A nanobody against a Desulfotomaculum HEAT repeat protein

A threonine at the end of a helix sits in the middle of this site, flanked by acidic loops. The target is a HEAT repeat domain-containing protein from an unclassified Desulfotomaculum, possibly one domain of it. All structures and binding effects here are inferred by computation, not observed.

Target: MNLTKHDQLLTLGKKLLESPWPMCDQIARQIYEMGGEEAKKVLLGGLKGKSHHIRLASIKMLTEFHDASLADYIKPFLDDPLYETRMQAKKSLAELTGEEISAS

Starting nanobody: QVQLVESGGGSVQAGGSLRLSCAASGSISRFNVMGWYRQAPGKQRELVAAISRDGGGYYADFVKGRFTISRDNAKNTVYLQMNSLKPEDTAVYYCKARKIIGPYPDDRIDYWGQGTQVTVSS

Predicted complex (target, then binder):
Amino acid sequence: MNLTKHDQLLTLGKKLLESPWPMCDQIARQIYEMGGEEAKKVLLGGLKGKSHHIRLASIKMLTEFHDASLADYIKPFLDDPLYETRMQAKKSLAELTGEEISAS
Amino acid sequence: QVQLVESGGGSVQAGGSLRLSCAASGSISRFNVMGWYRQAPGKQRELVAAISRDGGGYYADFVKGRFTISRDNAKNTVYLQMNSLKPEDTAVYYCKARKIIGPYPDDRIDYWGQGTQVTVSS
Repeated sequence: MNLTKHDQLLTLGKKLLESPWPMCDQIARQIYEMGGEEAKKVLLGGLKGKSHHIRLASIKMLTEFHDASLADYIKPFLDDPLYETRMQAKKSLAELTGEEISAS
Repeated sequence: QVQLVESGGGSVQAGGSLRLSCAASGSISRFNVMGWYRQAPGKQRELVAAISRDGGGYYADFVKGRFTISRDNAKNTVYLQMNSLKPEDTAVYYCKARKIIGPYPDDRIDYWGQGTQVTVSS
């Protein structure tokens, strides 16, 4: 189509899902910096990434929107098999909802 | 100095509705997230609902579909509409506001209201 924000975000979303660490962190940050509801939606797609690096990068950037409605998408990661992902999910939920970490 | 004042609590029969208000002594746009918590006798305080600056809302599982959080920036007030109330919703309800002042976990300032009693009779 054209070089719109929409087209750029779709391209970055595809690149995110294909990117190894640390490139996935850089791409997730670029998506976040473009901002808006479409950027949130693209990063929500990253939560389904094959690599835990992609999922972690997505959780971290989604947290920076400070949008409490995103908490529901992050809650399943409290039960993630990887320790780092569980700890990030706890931190992110506390930030998004204003609740204290872990003890909920 | 920030003050949060809750109102709208009271007694209601099961199935009824109440609307709680949390009025702030200044602009609520300065807070990253505001929320409602509740504490029943003998229980720990628990998050009920939260609302971010841009209006995104989060709800605990035990209230989904029944409660709605909203904000009115012009009135510096956050609301909790409570529908289909059950006896287990009986608790003191507290308003909380959080301001993020830096990048580290301890760079948060939390403000609490005094609470308002909600009692739901069978």

That threonine is the target's Thr97, and the binder's Val33, Leu47, Ala50 and Tyr58 rest against it. Nanobody numbering is sequential along the chain. Each step tests a substitution in the parent, the best design so far.

The first step changes binder aspartate 54 to asparagine in CDR2. The aspartate forms a salt bridge with target Lys40 but lies near the like charges of Glu37 and Asp67. With this substitution, the predicted complex stays about as strong as before, and the parent is kept. Asparagine only grazes target Lys40, Phe65, His66 and Asp67, and binder Arg98 loses its salt bridge to target Glu100. Lost attraction may offset relieved repulsion.

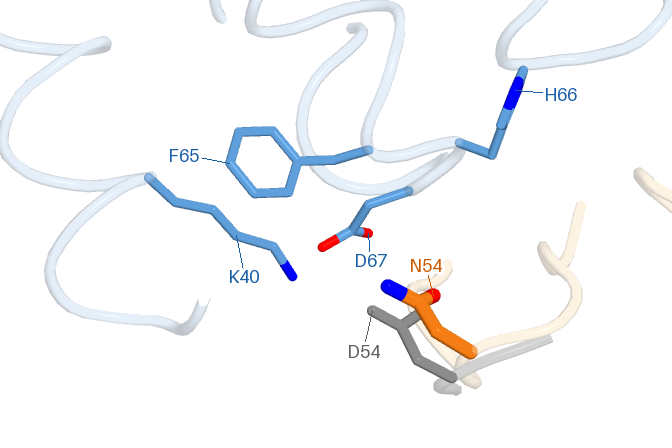
Aspartate 54 to asparagine near target Lys40, Phe65, His66 and Asp67, with the old side chain gray, the new orange and the target blue. Each close-up shows one of several predicted models, with close polar atoms joined by dashes; the text goes by what most predictions agree on, which may be fewer bonds.

Next comes binder arginine 108 to serine in CDR3, where the arginine pairs with target Glu95. The variant is predicted to be a severely compromised binder, with no reliable pose. Short, neutral serine probably cannot replace that salt bridge.

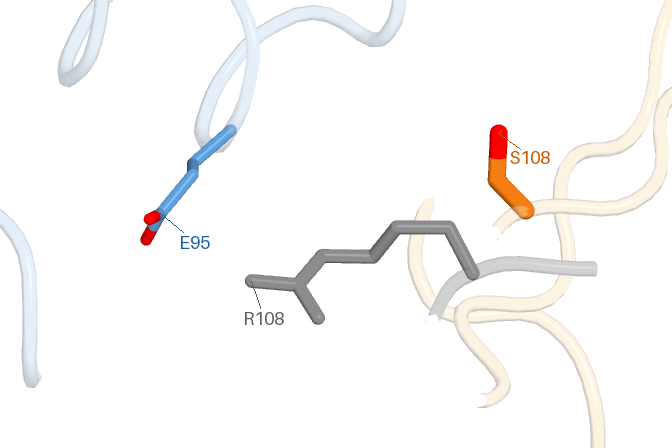
Arginine 108 to serine, beside target Glu95.

Binder glycine 56 to serine alters a CDR2 residue that brushes target Asp67, Ala68 and Ser69. The substitution is a large predicted loss for binding. No convincing complex emerges, perhaps because the loop needs glycine's backbone freedom or has no room for a side chain.

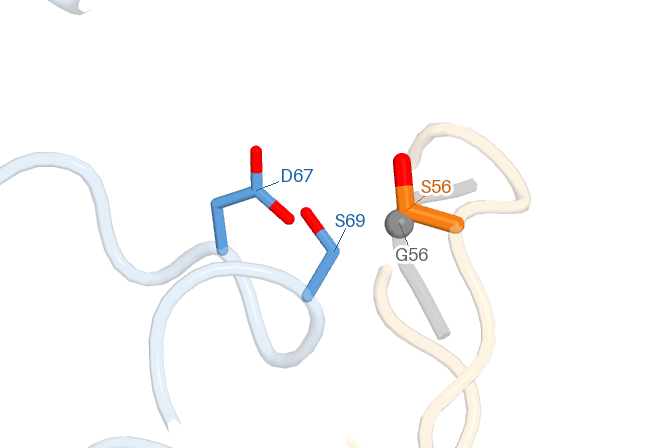
Glycine 56 to serine, beside target Asp67 and Ser69.

Binder arginine 98 to asparagine replaces a CDR3 residue that hydrogen-bonds to the backbone of target Ala94 and Gly98, lies against Gly98 and pairs with Glu100. The substitution appears unfavorable to predicted binding. Asparagine scarcely reaches Gly98. Binder Val33 and Arg108 gain contacts with that glycine, but Arg108 leaves target Glu95 and binder Leu47 leaves Thr97. The long arginine seems to help seat the interface.

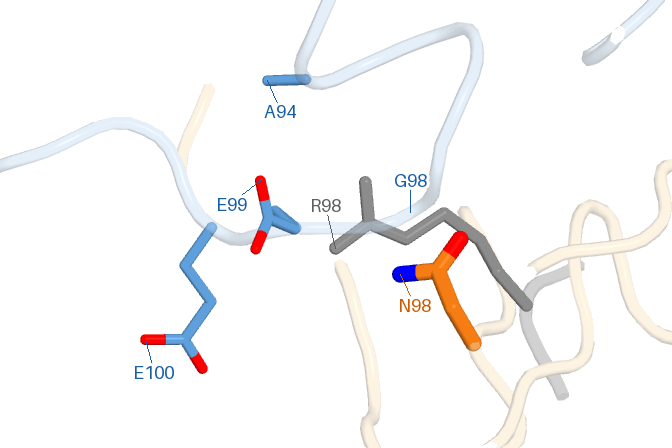
Arginine 98 to asparagine, beside target Ala94, Gly98, Glu99 and Glu100.

Binder serine 52 to alanine changes a CDR2 residue that nestles against target Asp67 and Ala68 and hydrogen-bonds to the Ala68 backbone. This variant falls far below the parent in predicted binding and has no dependable pose. Only a hydroxyl is removed, suggesting that its hydrogen bond matters.

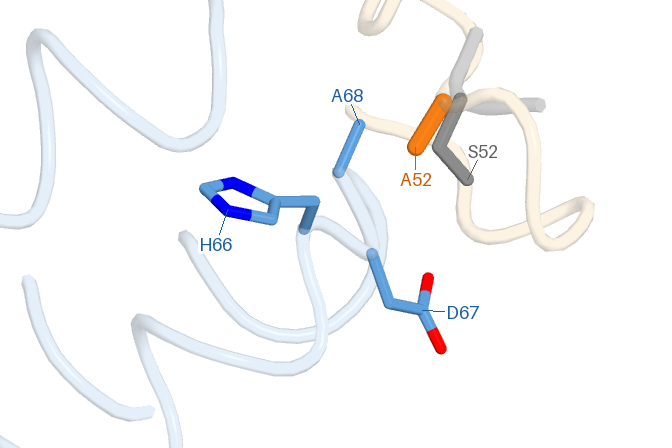
Serine 52 to alanine, laid onto the parent's pose beside target His66, Asp67 and Ala68.

Binder tyrosine 58 to lysine replaces a CDR2 ring that covers target Ala68, Ala71, Asp72, Lys75 and Thr97 and hydrogen-bonds to Lys75. Predicted binding worsens sharply, leaving the placement uncertain. A flexible lysine probably cannot cover this helical surface, and it brings positive charge toward Lys75.

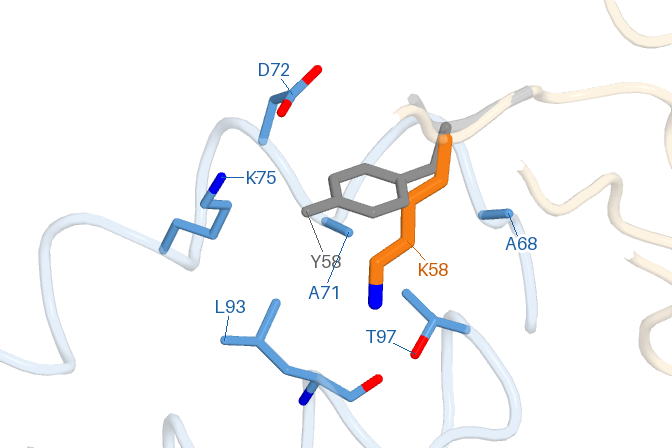
Tyrosine 58 to lysine, laid onto the parent's pose near target Ala68, Asp72, Lys75 and Thr97.

Binder valine 33 to threonine alters the CDR1 contact with target Thr97. Owing to this substitution, the modelled complex weakens greatly and loses any clear pose. The two side chains have similar shapes, so the likely cost is a polar hydroxyl where a methyl sat against the target.

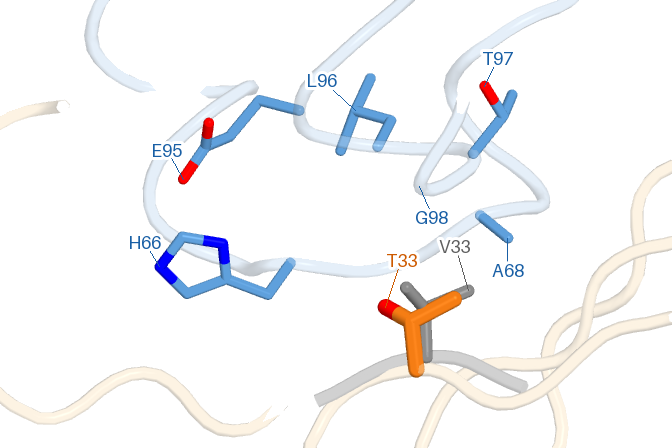
Valine 33 to threonine, near target Leu96, Thr97 and Gly98.

Binder glycine 56 to aspartate returns to the light contact with target Asp67, Ala68 and Ser69. The variant behaves as a much poorer binder in prediction, without a trustworthy pose. Repulsion from Asp67 could contribute, but neutral serine also fares badly, which points to the loss of glycine itself.

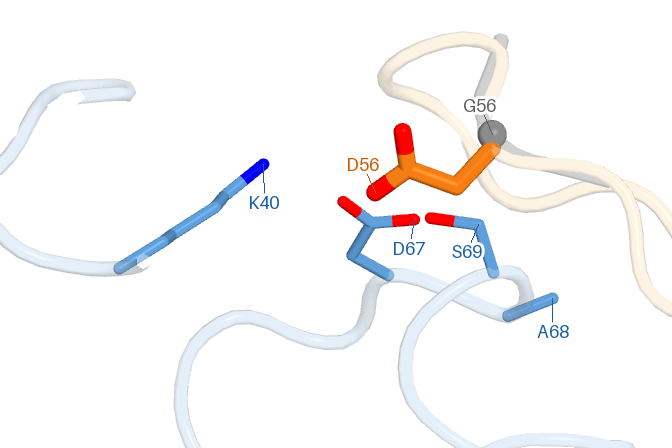
Glycine 56 to aspartate, laid onto the parent's pose beside target Lys40, Asp67, Ala68 and Ser69.

Binder arginine 98 to histidine revisits the contacts with target Ala94, Gly98 and Glu100. It is a loss for computed binding. Histidine still lies against Gly98 but makes neither the backbone bonds nor the salt bridge, so packing alone seems insufficient.

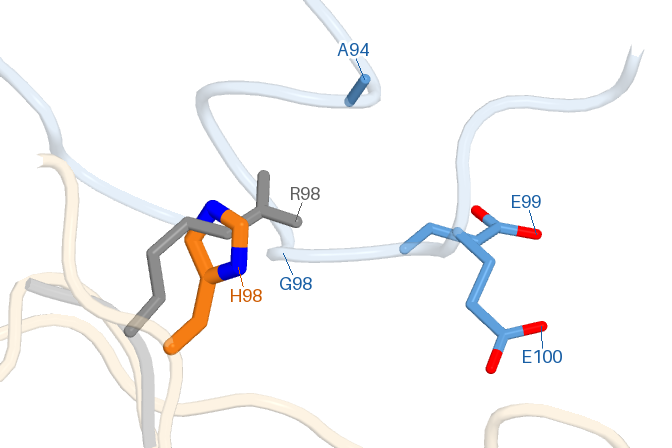
Arginine 98 to histidine, beside target Ala94, Gly98, Glu99 and Glu100.

Binder glycine 57 to threonine adds a side chain where CDR2 skims target Ala68 and Ser69. The substitution appears favorable to predicted binding, and the variant becomes the parent. Threonine touches the same residues just as lightly, so contacts do not explain the gain. Its branched side chain may steady the backbone beside binder Tyr58.

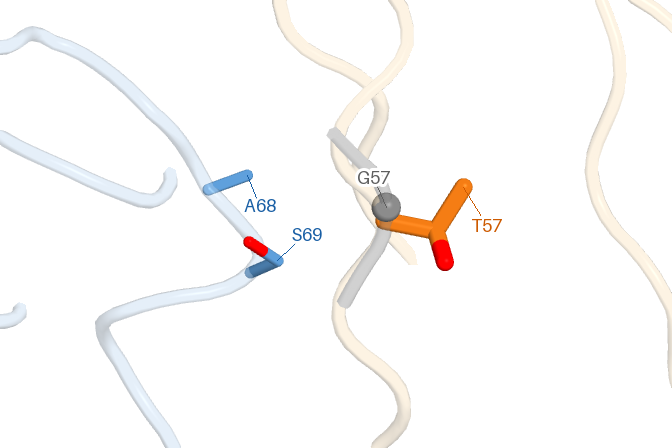
Glycine 57 to threonine, beside target Ala68 and Ser69.

Binder arginine 98 to tyrosine follows. In this parent, the arginine lies against target Gly98 and hydrogen-bonds to its backbone. The variant underperforms the parent in modelled binding. Tyrosine keeps the packing and gains a hydrogen bond to target Glu95, but like asparagine and histidine it lacks the Gly98 backbone bond, a plausible shared cause.

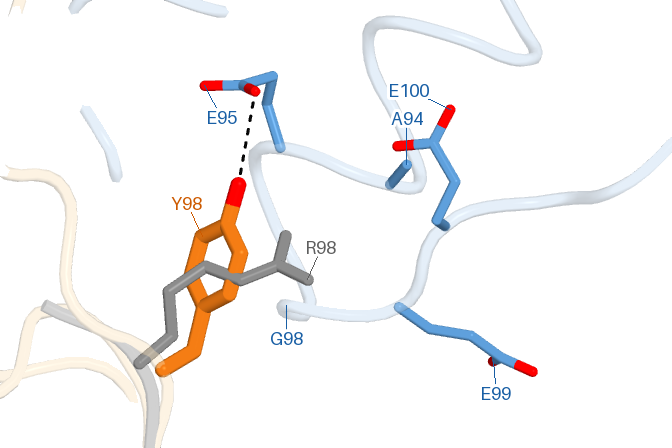
Arginine 98 to tyrosine, near target Ala94, Glu95, Gly98 and Glu100.

Binder aspartate 54 to asparagine is now tested alongside Thr57, with the aspartate paired to target Lys40 and close to Asp67. Predicted binding improves, and this variant becomes the parent. Asparagine gives up the salt bridge but settles against Asp67 and hydrogen-bonds to it, apparently turning repulsion into attraction. The same substitution made little difference earlier, so its benefit may depend on Thr57.

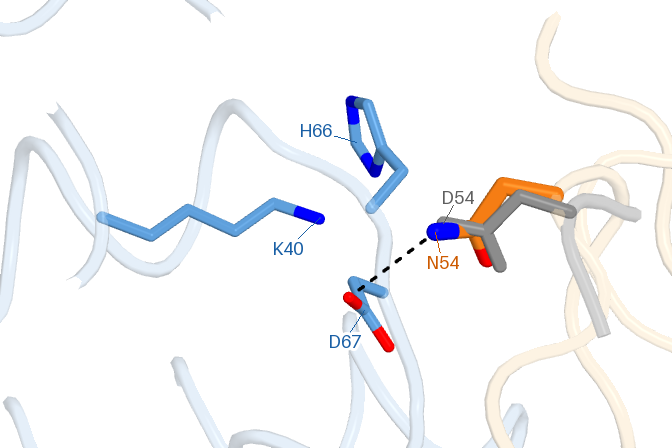
Aspartate 54 to asparagine, beside target Lys40, His66 and Asp67.

Binder serine 52 to valine again tests the residue that touches target Asp67 and bonds to the Ala68 backbone. With this substitution, the predicted complex weakens greatly and has no settled arrangement. Valine, like alanine, lacks the hydroxyl, and its branching may crowd the site.

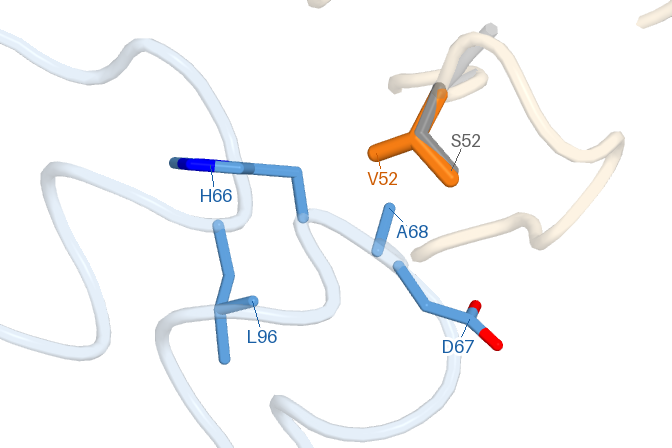
Serine 52 to valine, laid onto the parent's pose beside target His66, Asp67, Ala68 and Leu96.

Binder tyrosine 58 to lysine is repeated in the new parent, where the ring still spans target Ala68, Ala71, Asp72, Lys75 and Thr97. The variant is predicted to be a far weaker binder, with no credible pose. Thr57 and Asn54 apparently cannot compensate for the missing ring.

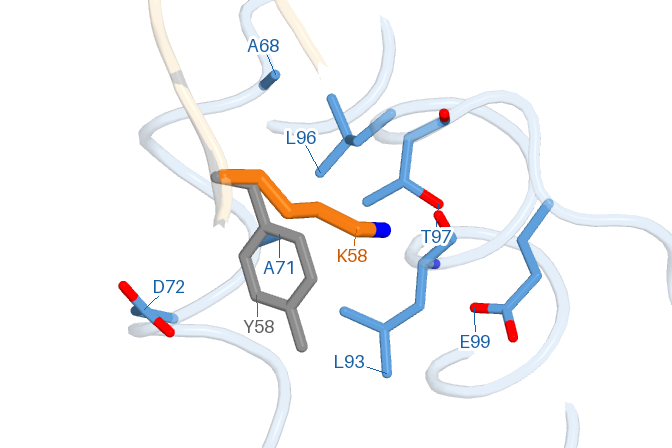
Tyrosine 58 to lysine, laid onto the parent's pose near target Ala68, Ala71, Asp72 and Thr97.

Binder tyrosine 58 to asparagine puts a small amide in place of that ring and its bond to target Lys75. It is a large loss for predicted binding, and the pose is unresolved. Since a neutral replacement also fares badly, lost aromatic coverage explains this position better than charge does.

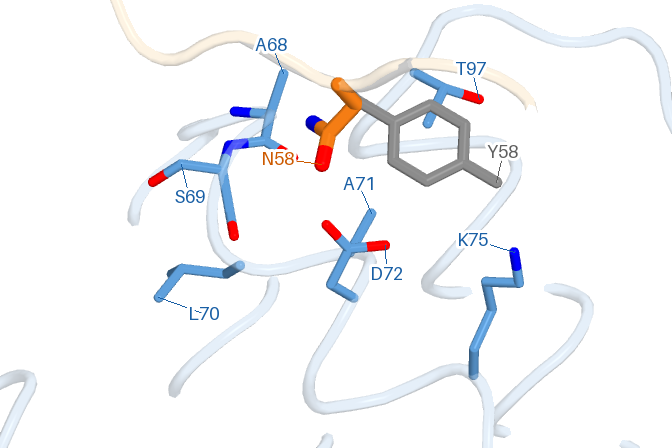
Tyrosine 58 to asparagine, laid onto the parent's pose near target Ala68, Asp72, Lys75 and Thr97.

Binder serine 52 to phenylalanine places a ring where the serine meets target Asp67 and Ala68. The substitution appears highly unfavorable to predicted binding, and no reliable complex forms. Bulk may add clashes, but the missing hydroxyl is common to every replacement tried here.

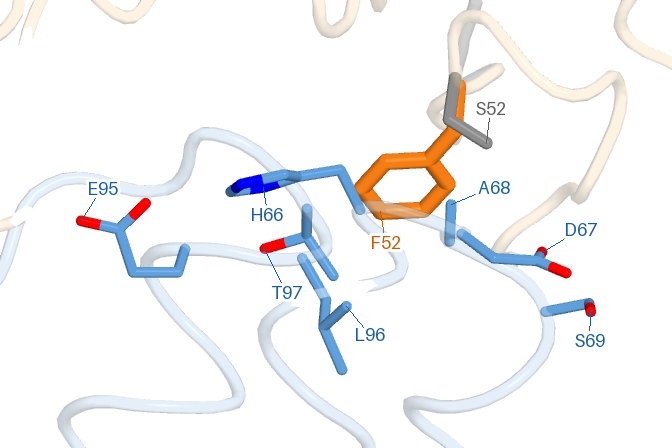
Serine 52 to phenylalanine, laid onto the parent's pose near target His66, Asp67, Ala68 and Thr97.

The best design carries glycine 57 to threonine and aspartate 54 to asparagine. Its modelled interface is confident, and its predicted binding is far better than that of the start.

Final nanobody: QVQLVESGGGSVQAGGSLRLSCAASGSISRFNVMGWYRQAPGKQRELVAAISRNGGTYYADFVKGRFTISRDNAKNTVYLQMNSLKPEDTAVYYCKARKIIGPYPDDRIDYWGQGTQVTVSS

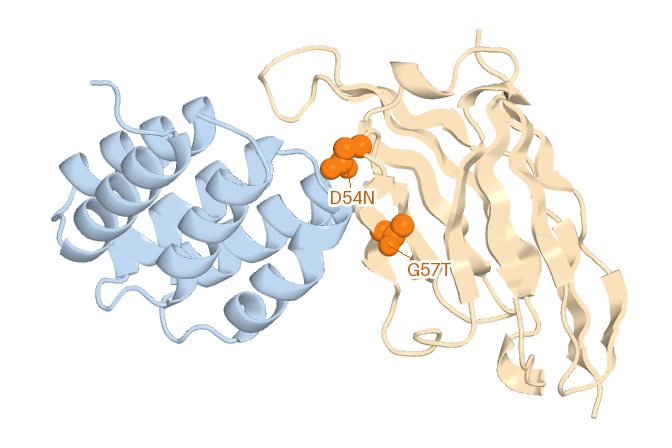
The final complex, with the target pale blue, the binder pale orange and the changed side chains as orange spheres.

For this target, the predictions favor nonpolar Val33 against target Thr97, with aromatic Tyr58 stretching from there to target Ala68 and Lys75. They favor the small hydroxyl of binder Ser52 at the target's Ala68 backbone, and long, positive side chains in CDR3, with Arg98 reaching the target's Gly98 backbone and Arg108 pairing with Glu95. The framework adds contacts that go untested here, including Tyr37 with target Gly98 and Asp61 with target Lys75.

In CDR2, the predictions favor glycine at 56, threonine at 57 and, alongside that threonine, a neutral amide at 54 facing target Asp67. They argue against adding a side chain at binder position 56, adding polarity at 33, or giving up the hydroxyl at 52, the ring at 58 or the arginines at 98 and 108.